A nanobody against a NifU C-terminal domain protein

The surface that this nanobody covers has two neighbouring parts. One is helical and mixes charged and polar side chains with small nonpolar ones. The other consists of strands and short loops rich in glycine, where much of what a binder can reach is backbone. The target is a NIF system FeS cluster assembly NifU C-terminal domain-containing protein from Halobacteriaceae, and the sequence shown may be one domain of it.

Target sequence: MSADNSERPTGDVDPERDLTERVETFLARNFPQIQLHGGTAGVEGVDAESGEVWLALGGACSGCGISPMTVGAIQSRLPQEVPEISTVHVDAGGTGGHF

Starting nanobody: QVQLQESGGGLVQAGGSLRLSCAGSGRPLSDFNIAWFRQAPGKEREFVSSISSRSGFPVYRDSVKGRFTIARDNAANAVYLQMNSLKPEDTAVYYCAAAEFGRSYDYWGQGTQVTVSS

The predicted pose of the binder on its target:
Amino acid sequence: MSADNSERPTGDVDPERDLTERVETFLARNFPQIQLHGGTAGVEGVDAESGEVWLALGGACSGCGISPMTVGAIQSRLPQEVPEISTVHVDAGGTGGHF
Amino acid sequence: QVQLQESGGGLVQAGGSLRLSCAGSGRPLSDFNIAWFRQAPGKEREFVSSISSRSGFPVYRDSVKGRFTIARDNAANAVYLQMNSLKPEDTAVYYCAAAEFGRSYDYWGQGTQVTVSS
């Protein structure tokens, strides 16, 4: 989280905070099934200069995994909705990922 | 690391309203995805609503959509669940839970009972 907006020369938008909020909104709006099944999705990090985002997806209960198709759909659609993002890295479930 | 305490439960007639509160201590709740779950006797715990850590965009279970509203108040370090048009099937113990970004819900409150009578 960045809160240093008093020393920026123009505007009061932190590009990485803005991208983080937009990516989190995208996940909640377009992939609510993650939360509905007790899982979570969030932004582990973003690099506004390179257009890379690191997502962490977690399942919460037995039989409530994050499907590879859901991961693929996120990776395909996120750059379409947030054009500043070009590369989407996904770590699913807090365990060694499989996609 | 973070402790959660629910409040605001009670007995209410069908059609009534309650507001649940989830107060956080130890760490700011803005670091977490916060969710409400509920569990009726003899049933599995089920997701009710969540609010994301950074964007504040909510998710609702279909059966509560339009009746329940989740909101975050970072200054109070709290999350609220406004429950309107309550039905007997909403009767349950309601739990507040917190998850760090993309992780499981590892932090849980003790629960608050909501009872909706007809």

Residues are numbered sequentially along each chain, without an antibody numbering scheme. Every structure and every effect on binding described here is computed, not measured.

In the starting model, the nanobody's CDR2 lies along the target's helical part from T20 to Q35, and CDR3 reaches across to the target's T40, V43, E44 and G59. Two framework residues also take part: F37 meets the target's G38, and F47 meets its Q35 and L36. All mutations are in the nanobody. Each mutant is made from, and compared with, the best design so far, called the baseline.

1. S55Y is predicted to impair binding. In the baseline, S55 of CDR2 sits against the target's E21, E24 and T25, and its backbone forms a hydrogen bond with E24. The mutant cannot be placed on the target with confidence. A likely reason is that the loop runs too close to the helix for a tyrosine ring to fit where serine does. The baseline is kept.

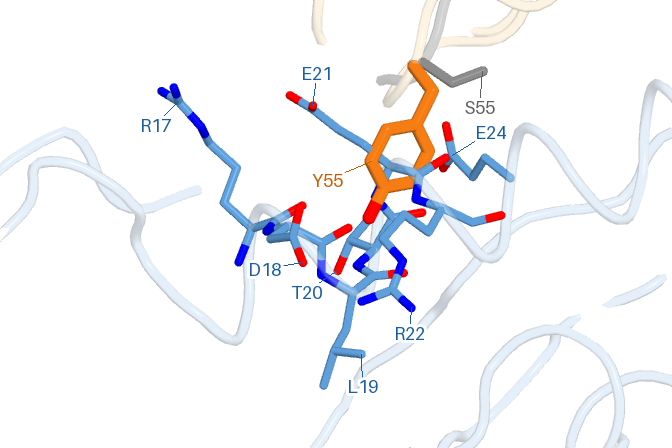
S55Y near target residues T20, E21 and E24, with the mutant laid onto the baseline's pose, the old side chain gray, the new one orange and the target's residues blue. Only one of the repeated predictions is pictured each time, with dashes for its possible hydrogen bonds; only those that persist from model to model count as bonds in the text.

2. F101P scores below the baseline. The CDR3 phenylalanine rests on the target's V43 and E44, and the proline mutant yields no reliable model of the complex. Proline gives up the aromatic surface and restricts the backbone, and either change could unsettle the loop in this particular sequence. F101 stays.

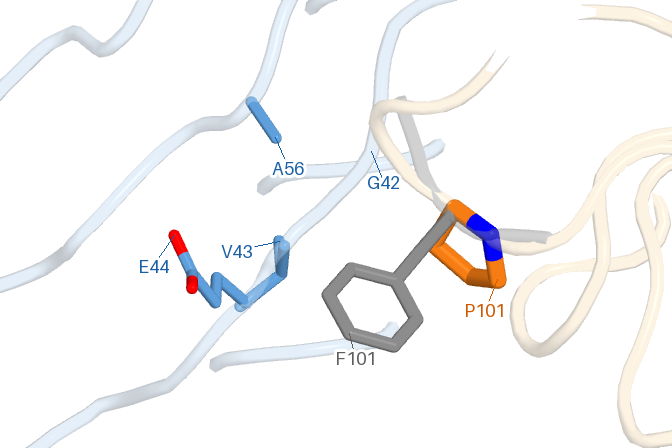
F101P, laid onto the baseline's pose, beside target residues G42, V43, E44 and A56.

3. With F57D, predicted binding is impaired. F57 of CDR2 covers T25, A28 and R29 on the target's helix, whereas the aspartate mutant has no well-defined binding position. An acid might seem a natural partner for R29. However, the methyl groups of T25 and A28 and the hydrocarbon stem of R29 make a largely nonpolar patch, which probably suits a broad ring better than a short, charged group. The mutation is dropped.

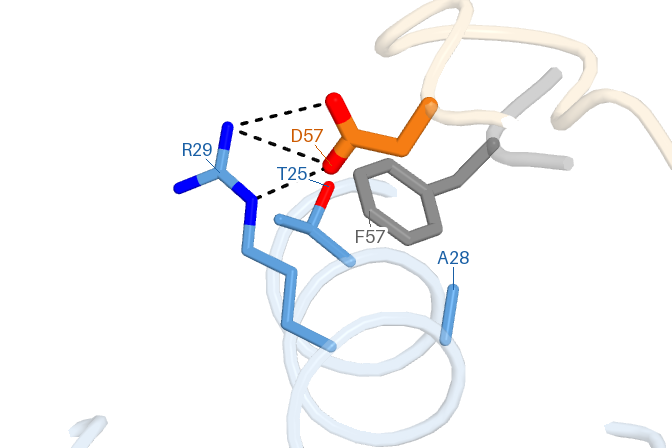
F57D with target residues T25, A28 and R29.

4. G102Q also scores below the baseline and is set aside. G102 in CDR3 only grazes the target's T40, A56 and G58, and with glutamine the placement of the nanobody becomes uncertain. A glycine can matter despite making little contact, since it may allow a turn or a close approach that a side chain would obstruct.

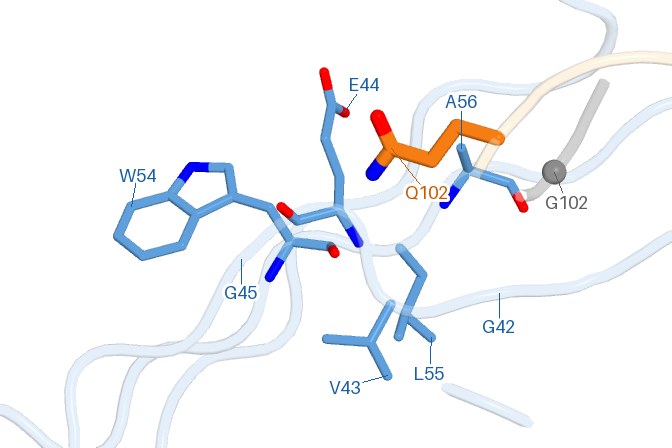
G102Q, laid onto the baseline's pose, near target residues G42, V43, E44 and A56.

5. N33F is predicted to improve binding. The CDR1 asparagine makes only glancing contact with the target's T40, while phenylalanine lies against both Q35 and T40. The ring appears to fill underused space where the helical part meets the strand. Elsewhere, the nanobody's S50 gains a hydrogen bond to the target's Q35, and framework F37 loses its contact with G38. This mutant becomes the baseline.

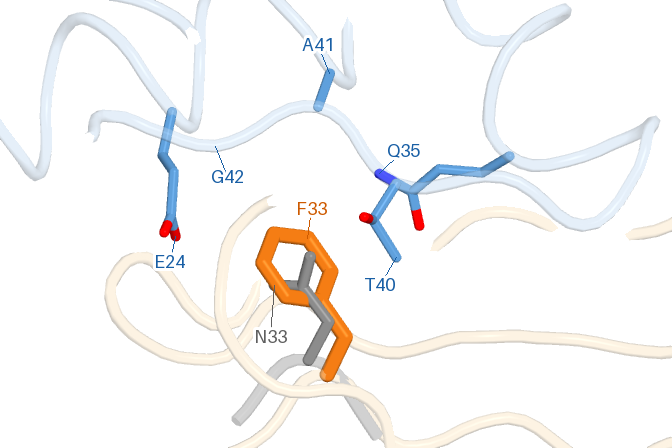
N33F among target residues E24, Q35, T40, A41 and G42.

6. F57G falls far below the new baseline and is discarded. Glycine removes the ring that covers the target's T25, A28 and R29, and no dependable pose remains. Because no charge is introduced this time, the result suggests that losing the nonpolar cover is costly in itself, although a more flexible CDR2 could add to the effect.

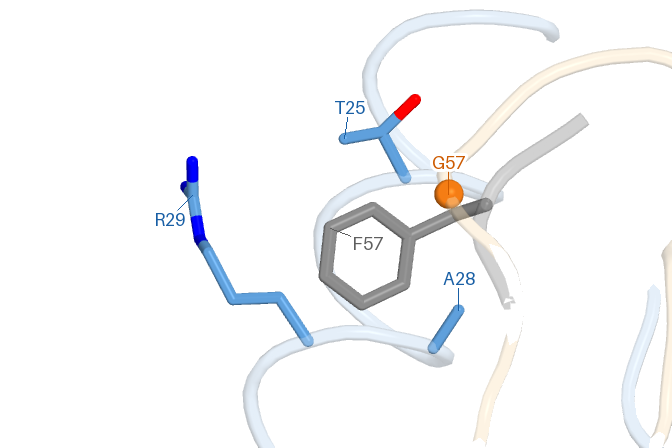
F57G opposite target residues T25, A28 and R29.

7. Y105R is predicted to impair binding severely. In the starting design, Y105 of CDR3 forms a hydrogen bond with the target's Q35, but in the present baseline it rests on G38 and T40. The arginine mutant is not confidently docked. A flat ring can lie closely on the backbone that glycine leaves exposed, and a flexible, charged chain is presumably a poor substitute. Tyrosine is retained.

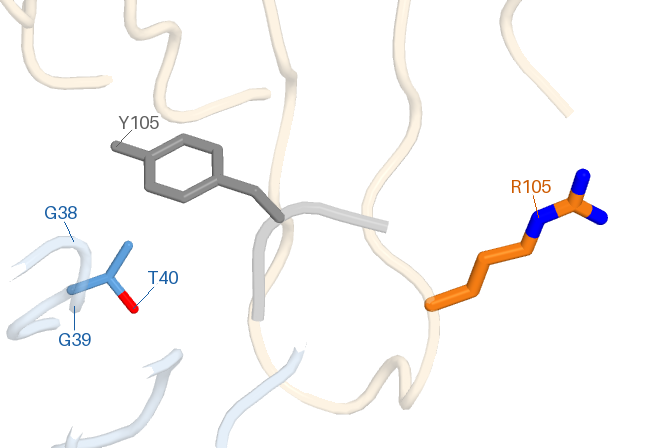
Y105R, laid onto the baseline's pose, next to target residues G38, G39 and T40.

8. Y105F scores far below the baseline and is not kept. Phenylalanine preserves the ring that meets the target's G38 and T40, yet the complex can no longer be modelled with confidence. This points to a role for the hydroxyl group. The contacts do not reveal that role, as Y105 shows no hydrogen bond to the target in this baseline.

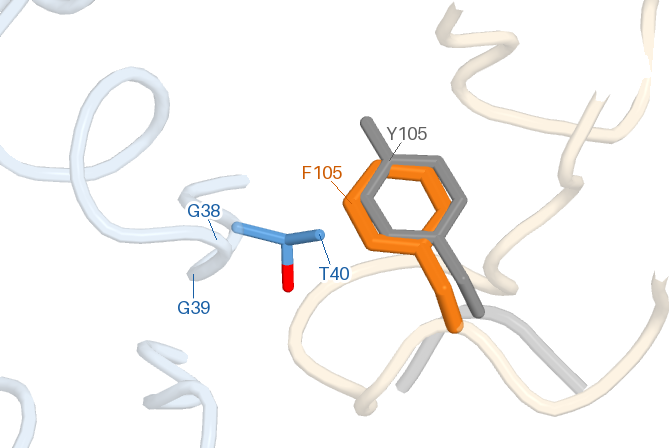
Y105F beside target residues G38, G39 and T40.

9. R54K and F101W together are predicted to improve binding. In CDR2, R54 touches the target's T20 and E24, forms a salt bridge with E24 and donates a hydrogen bond to the backbone of V43. Lysine keeps only the packing against E24 and the hydrogen bond from its own backbone to that residue. In CDR3, F101 by now hardly reaches the target's V43, whereas the larger tryptophan lies on E44 and A56. The nanobody's S55 also gains a hydrogen bond to T25. The gain cannot be assigned to either mutation alone, but it comes despite the loss of a salt bridge. Both mutations enter the baseline.

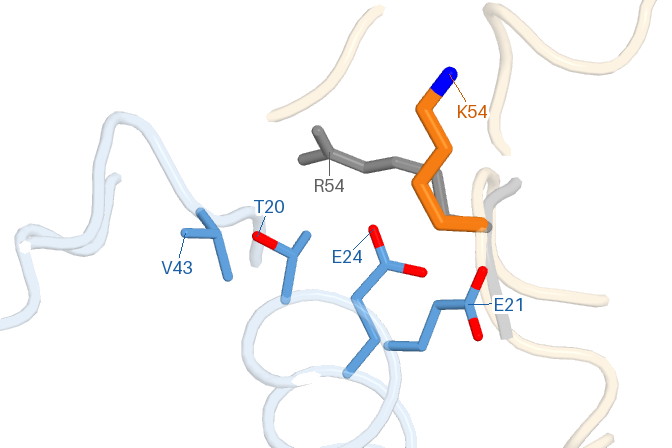
R54K with target residues T20, E21, E24 and V43.

10. The double mutant S53G and S55G scores far below the baseline. S53 forms a hydrogen bond with the target's E24, while S55 bonds to E24 through its backbone and also to T25. With glycine at both positions, no trustworthy pose emerges. Removing two hydroxyl groups and loosening the loop probably disrupts this polar network, though the share of each mutation is unknown. Both serines stay.

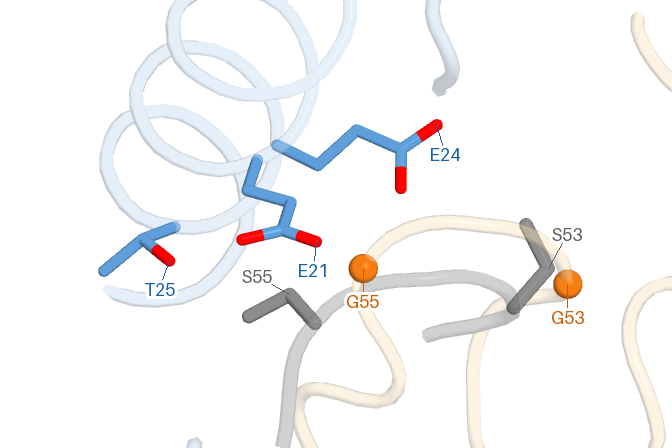
S53G and S55G facing target residues E21, E24 and T25.

11. W101P is predicted to improve binding greatly and gives the new baseline. Tryptophan lies on the target's E44 and A56, whereas proline settles against G42. Other nanobody residues add contacts: F33 with the target's A41, K54 with E21 and S55 with T25. The compact, rigid residue may shape CDR3 so that the whole nanobody seats more closely. The same proline scores below its baseline in mutant 2, which lacks N33F and R54K, so its benefit appears to depend on one or both of those mutations.

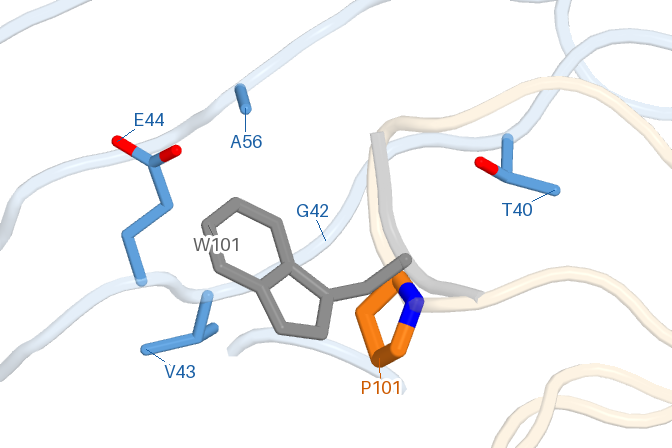
W101P near target residues T40, G42, V43, E44 and A56.

12. K54R, which restores the original arginine, is predicted to impair binding. Both residues touch the target's T20, E21 and E24 and keep the backbone hydrogen bond to E24, so the differences lie farther away. The nanobody's F33 gains contact with E24, and its R103 forms a salt bridge with E44. However, F33 and P101 both leave the target's G42, and S104 leaves G59. The bulkier arginine may shift the nanobody off the glycine-rich surface, at a cost the new salt bridge does not repay. Lysine remains.

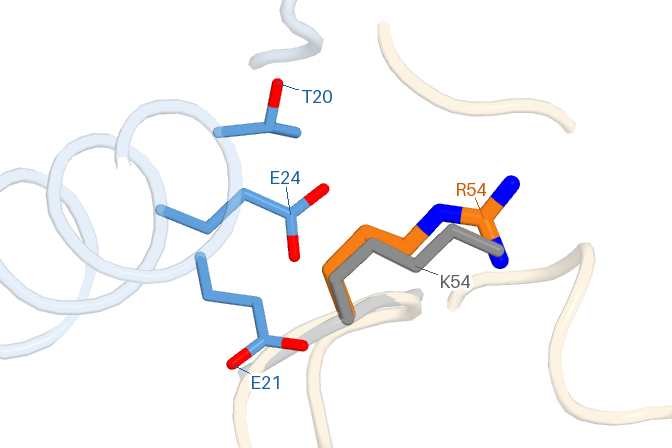
K54R against target residues T20, E21 and E24.

13. V59K brings a large predicted impairment of binding and is rejected. V59 of CDR2 is nestled among the target's A28, P32, Q35 and L36, and the lysine mutant has no convincing pose. These mostly nonpolar surroundings suit a short, branched side chain. Lysine is probably too long, and it brings a charge to a patch with no acidic residue to balance it.

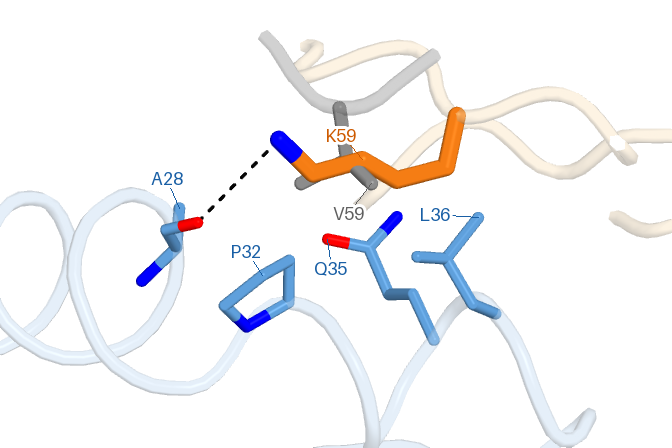
V59K among target residues A28, P32, Q35 and L36.

14. F32Y combined with D106S scores about level with the baseline. Neither position 32 in CDR1 nor position 106 in CDR3 makes lasting contact with the target, before or after mutation. Adding a hydroxyl group and removing a charge away from the contact surface would be expected to matter little. Neither mutation is carried forward.

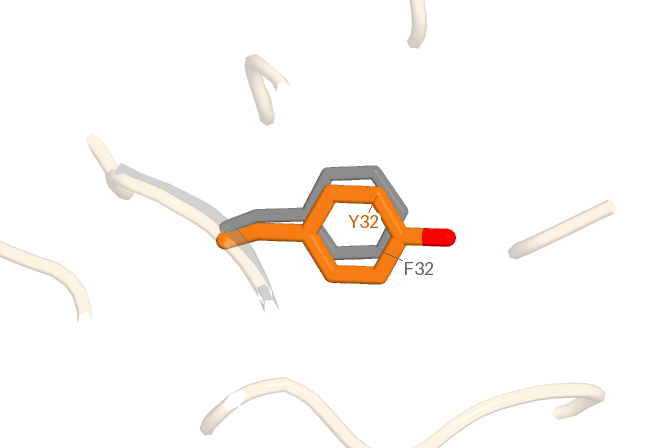
F32Y, with no target residue close enough to be drawn.

15. Y105F, made now in the baseline containing K54 and P101, is predicted to impair binding. The drop is smaller than in mutant 8, and this time the complex can be modelled. Phenylalanine rests on the target's G38 and T40 just as tyrosine does, but the nanobody's F33 loses contact with A41. The hydroxyl may help to position neighbouring residues, although the contacts do not show how. Y105 is kept.

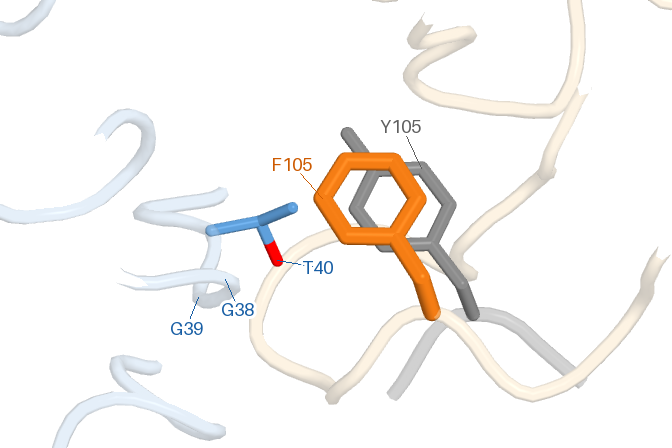
Y105F with target residues G38, G39 and T40.

16. K54G scores below the baseline. Lysine lies along the target's T20, E21 and E24, whereas glycine makes no persistent contact. The nanobody's S52 and S55 also lose interactions with E24, and F33 leaves G42, while E100 gains a backbone hydrogen bond to T40. The lysine side chain seems to help seat CDR2 on the helix, where its positive charge would suit the two glutamates. It is retained.

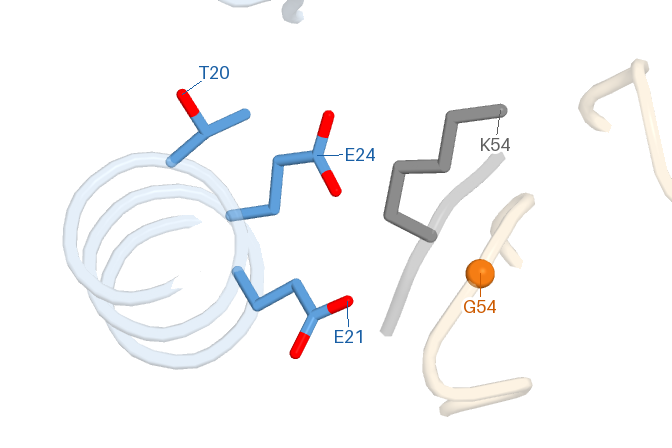
K54G opposite target residues T20, E21 and E24.

17. S52G with G102L is predicted to impair binding severely. S52 of CDR2 touches the target's E24 and forms a hydrogen bond with Q35, but glycine merely brushes E24. In CDR3, the backbone hydrogen bond from G102 to the target's T40 disappears, and leucine makes only marginal contact with T40, A56 and G58. The nanobody's F33 also loses A41 and G42, and K54 loses T20. Either mutation could be responsible, though the result agrees with mutant 4 in suggesting little tolerance for a side chain at position 102. The baseline stands.

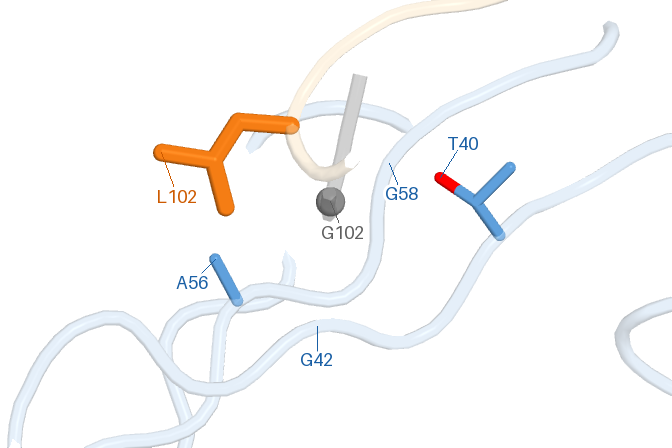
G102L near target residues T40, G42, A56 and G58.

The best design overall is mutant 11, which differs from the starting nanobody by N33F, R54K and F101P. It scores far above the start, and its interface is predicted with confidence.

Final nanobody: QVQLQESGGGLVQAGGSLRLSCAGSGRPLSDFFIAWFRQAPGKEREFVSSISSKSGFPVYRDSVKGRFTIARDNAANAVYLQMNSLKPEDTAVYYCAAAEPGRSYDYWGQGTQVTVSS

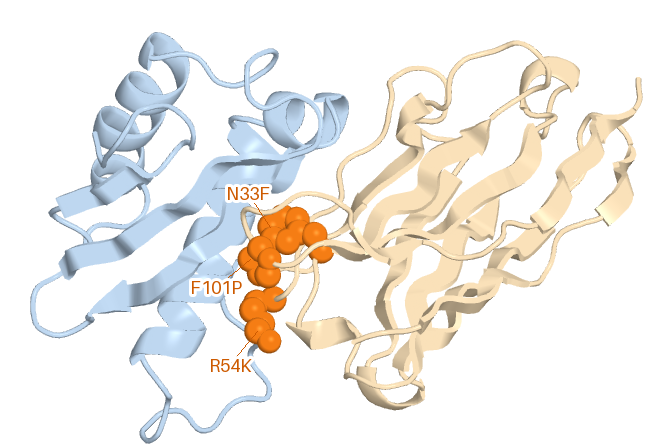
The whole final complex, with the target pale blue, the nanobody pale orange and the side chains that differ from the start shown as orange spheres.

On the target's helical part, the predictions favor small polar residues beside a nonpolar cover. The nanobody's serines at 50, 52, 53 and 55 supply hydrogen bonds to the target's E24, T25 and Q35, and lysine at 54 is preferred to arginine or glycine along T20, E21 and E24. The target's T25, A28 and R29 call for a broad ring such as F57. The patch around P32, Q35 and L36 takes the compact V59, with framework F47 alongside.

On the glycine-rich part, the predictions favor rings and close backbone contact. The nanobody's F33 spans the target's Q35 and T40 to G42, and Y105, with its hydroxyl intact, covers G38 and T40. Glycine at 102 suits a segment in which its own backbone and that of R103 bond to T40. Proline at 101 fits against the target's G42, but is favored only in the design that already has F33 and K54.

The changes to avoid are bulk at nanobody positions 55 and 102, charge at 57, 59 and 105, and glycine in place of F57, K54 or the contacting CDR2 serines. In these models, a close fit across both parts of the surface appears to count for more than an added salt bridge.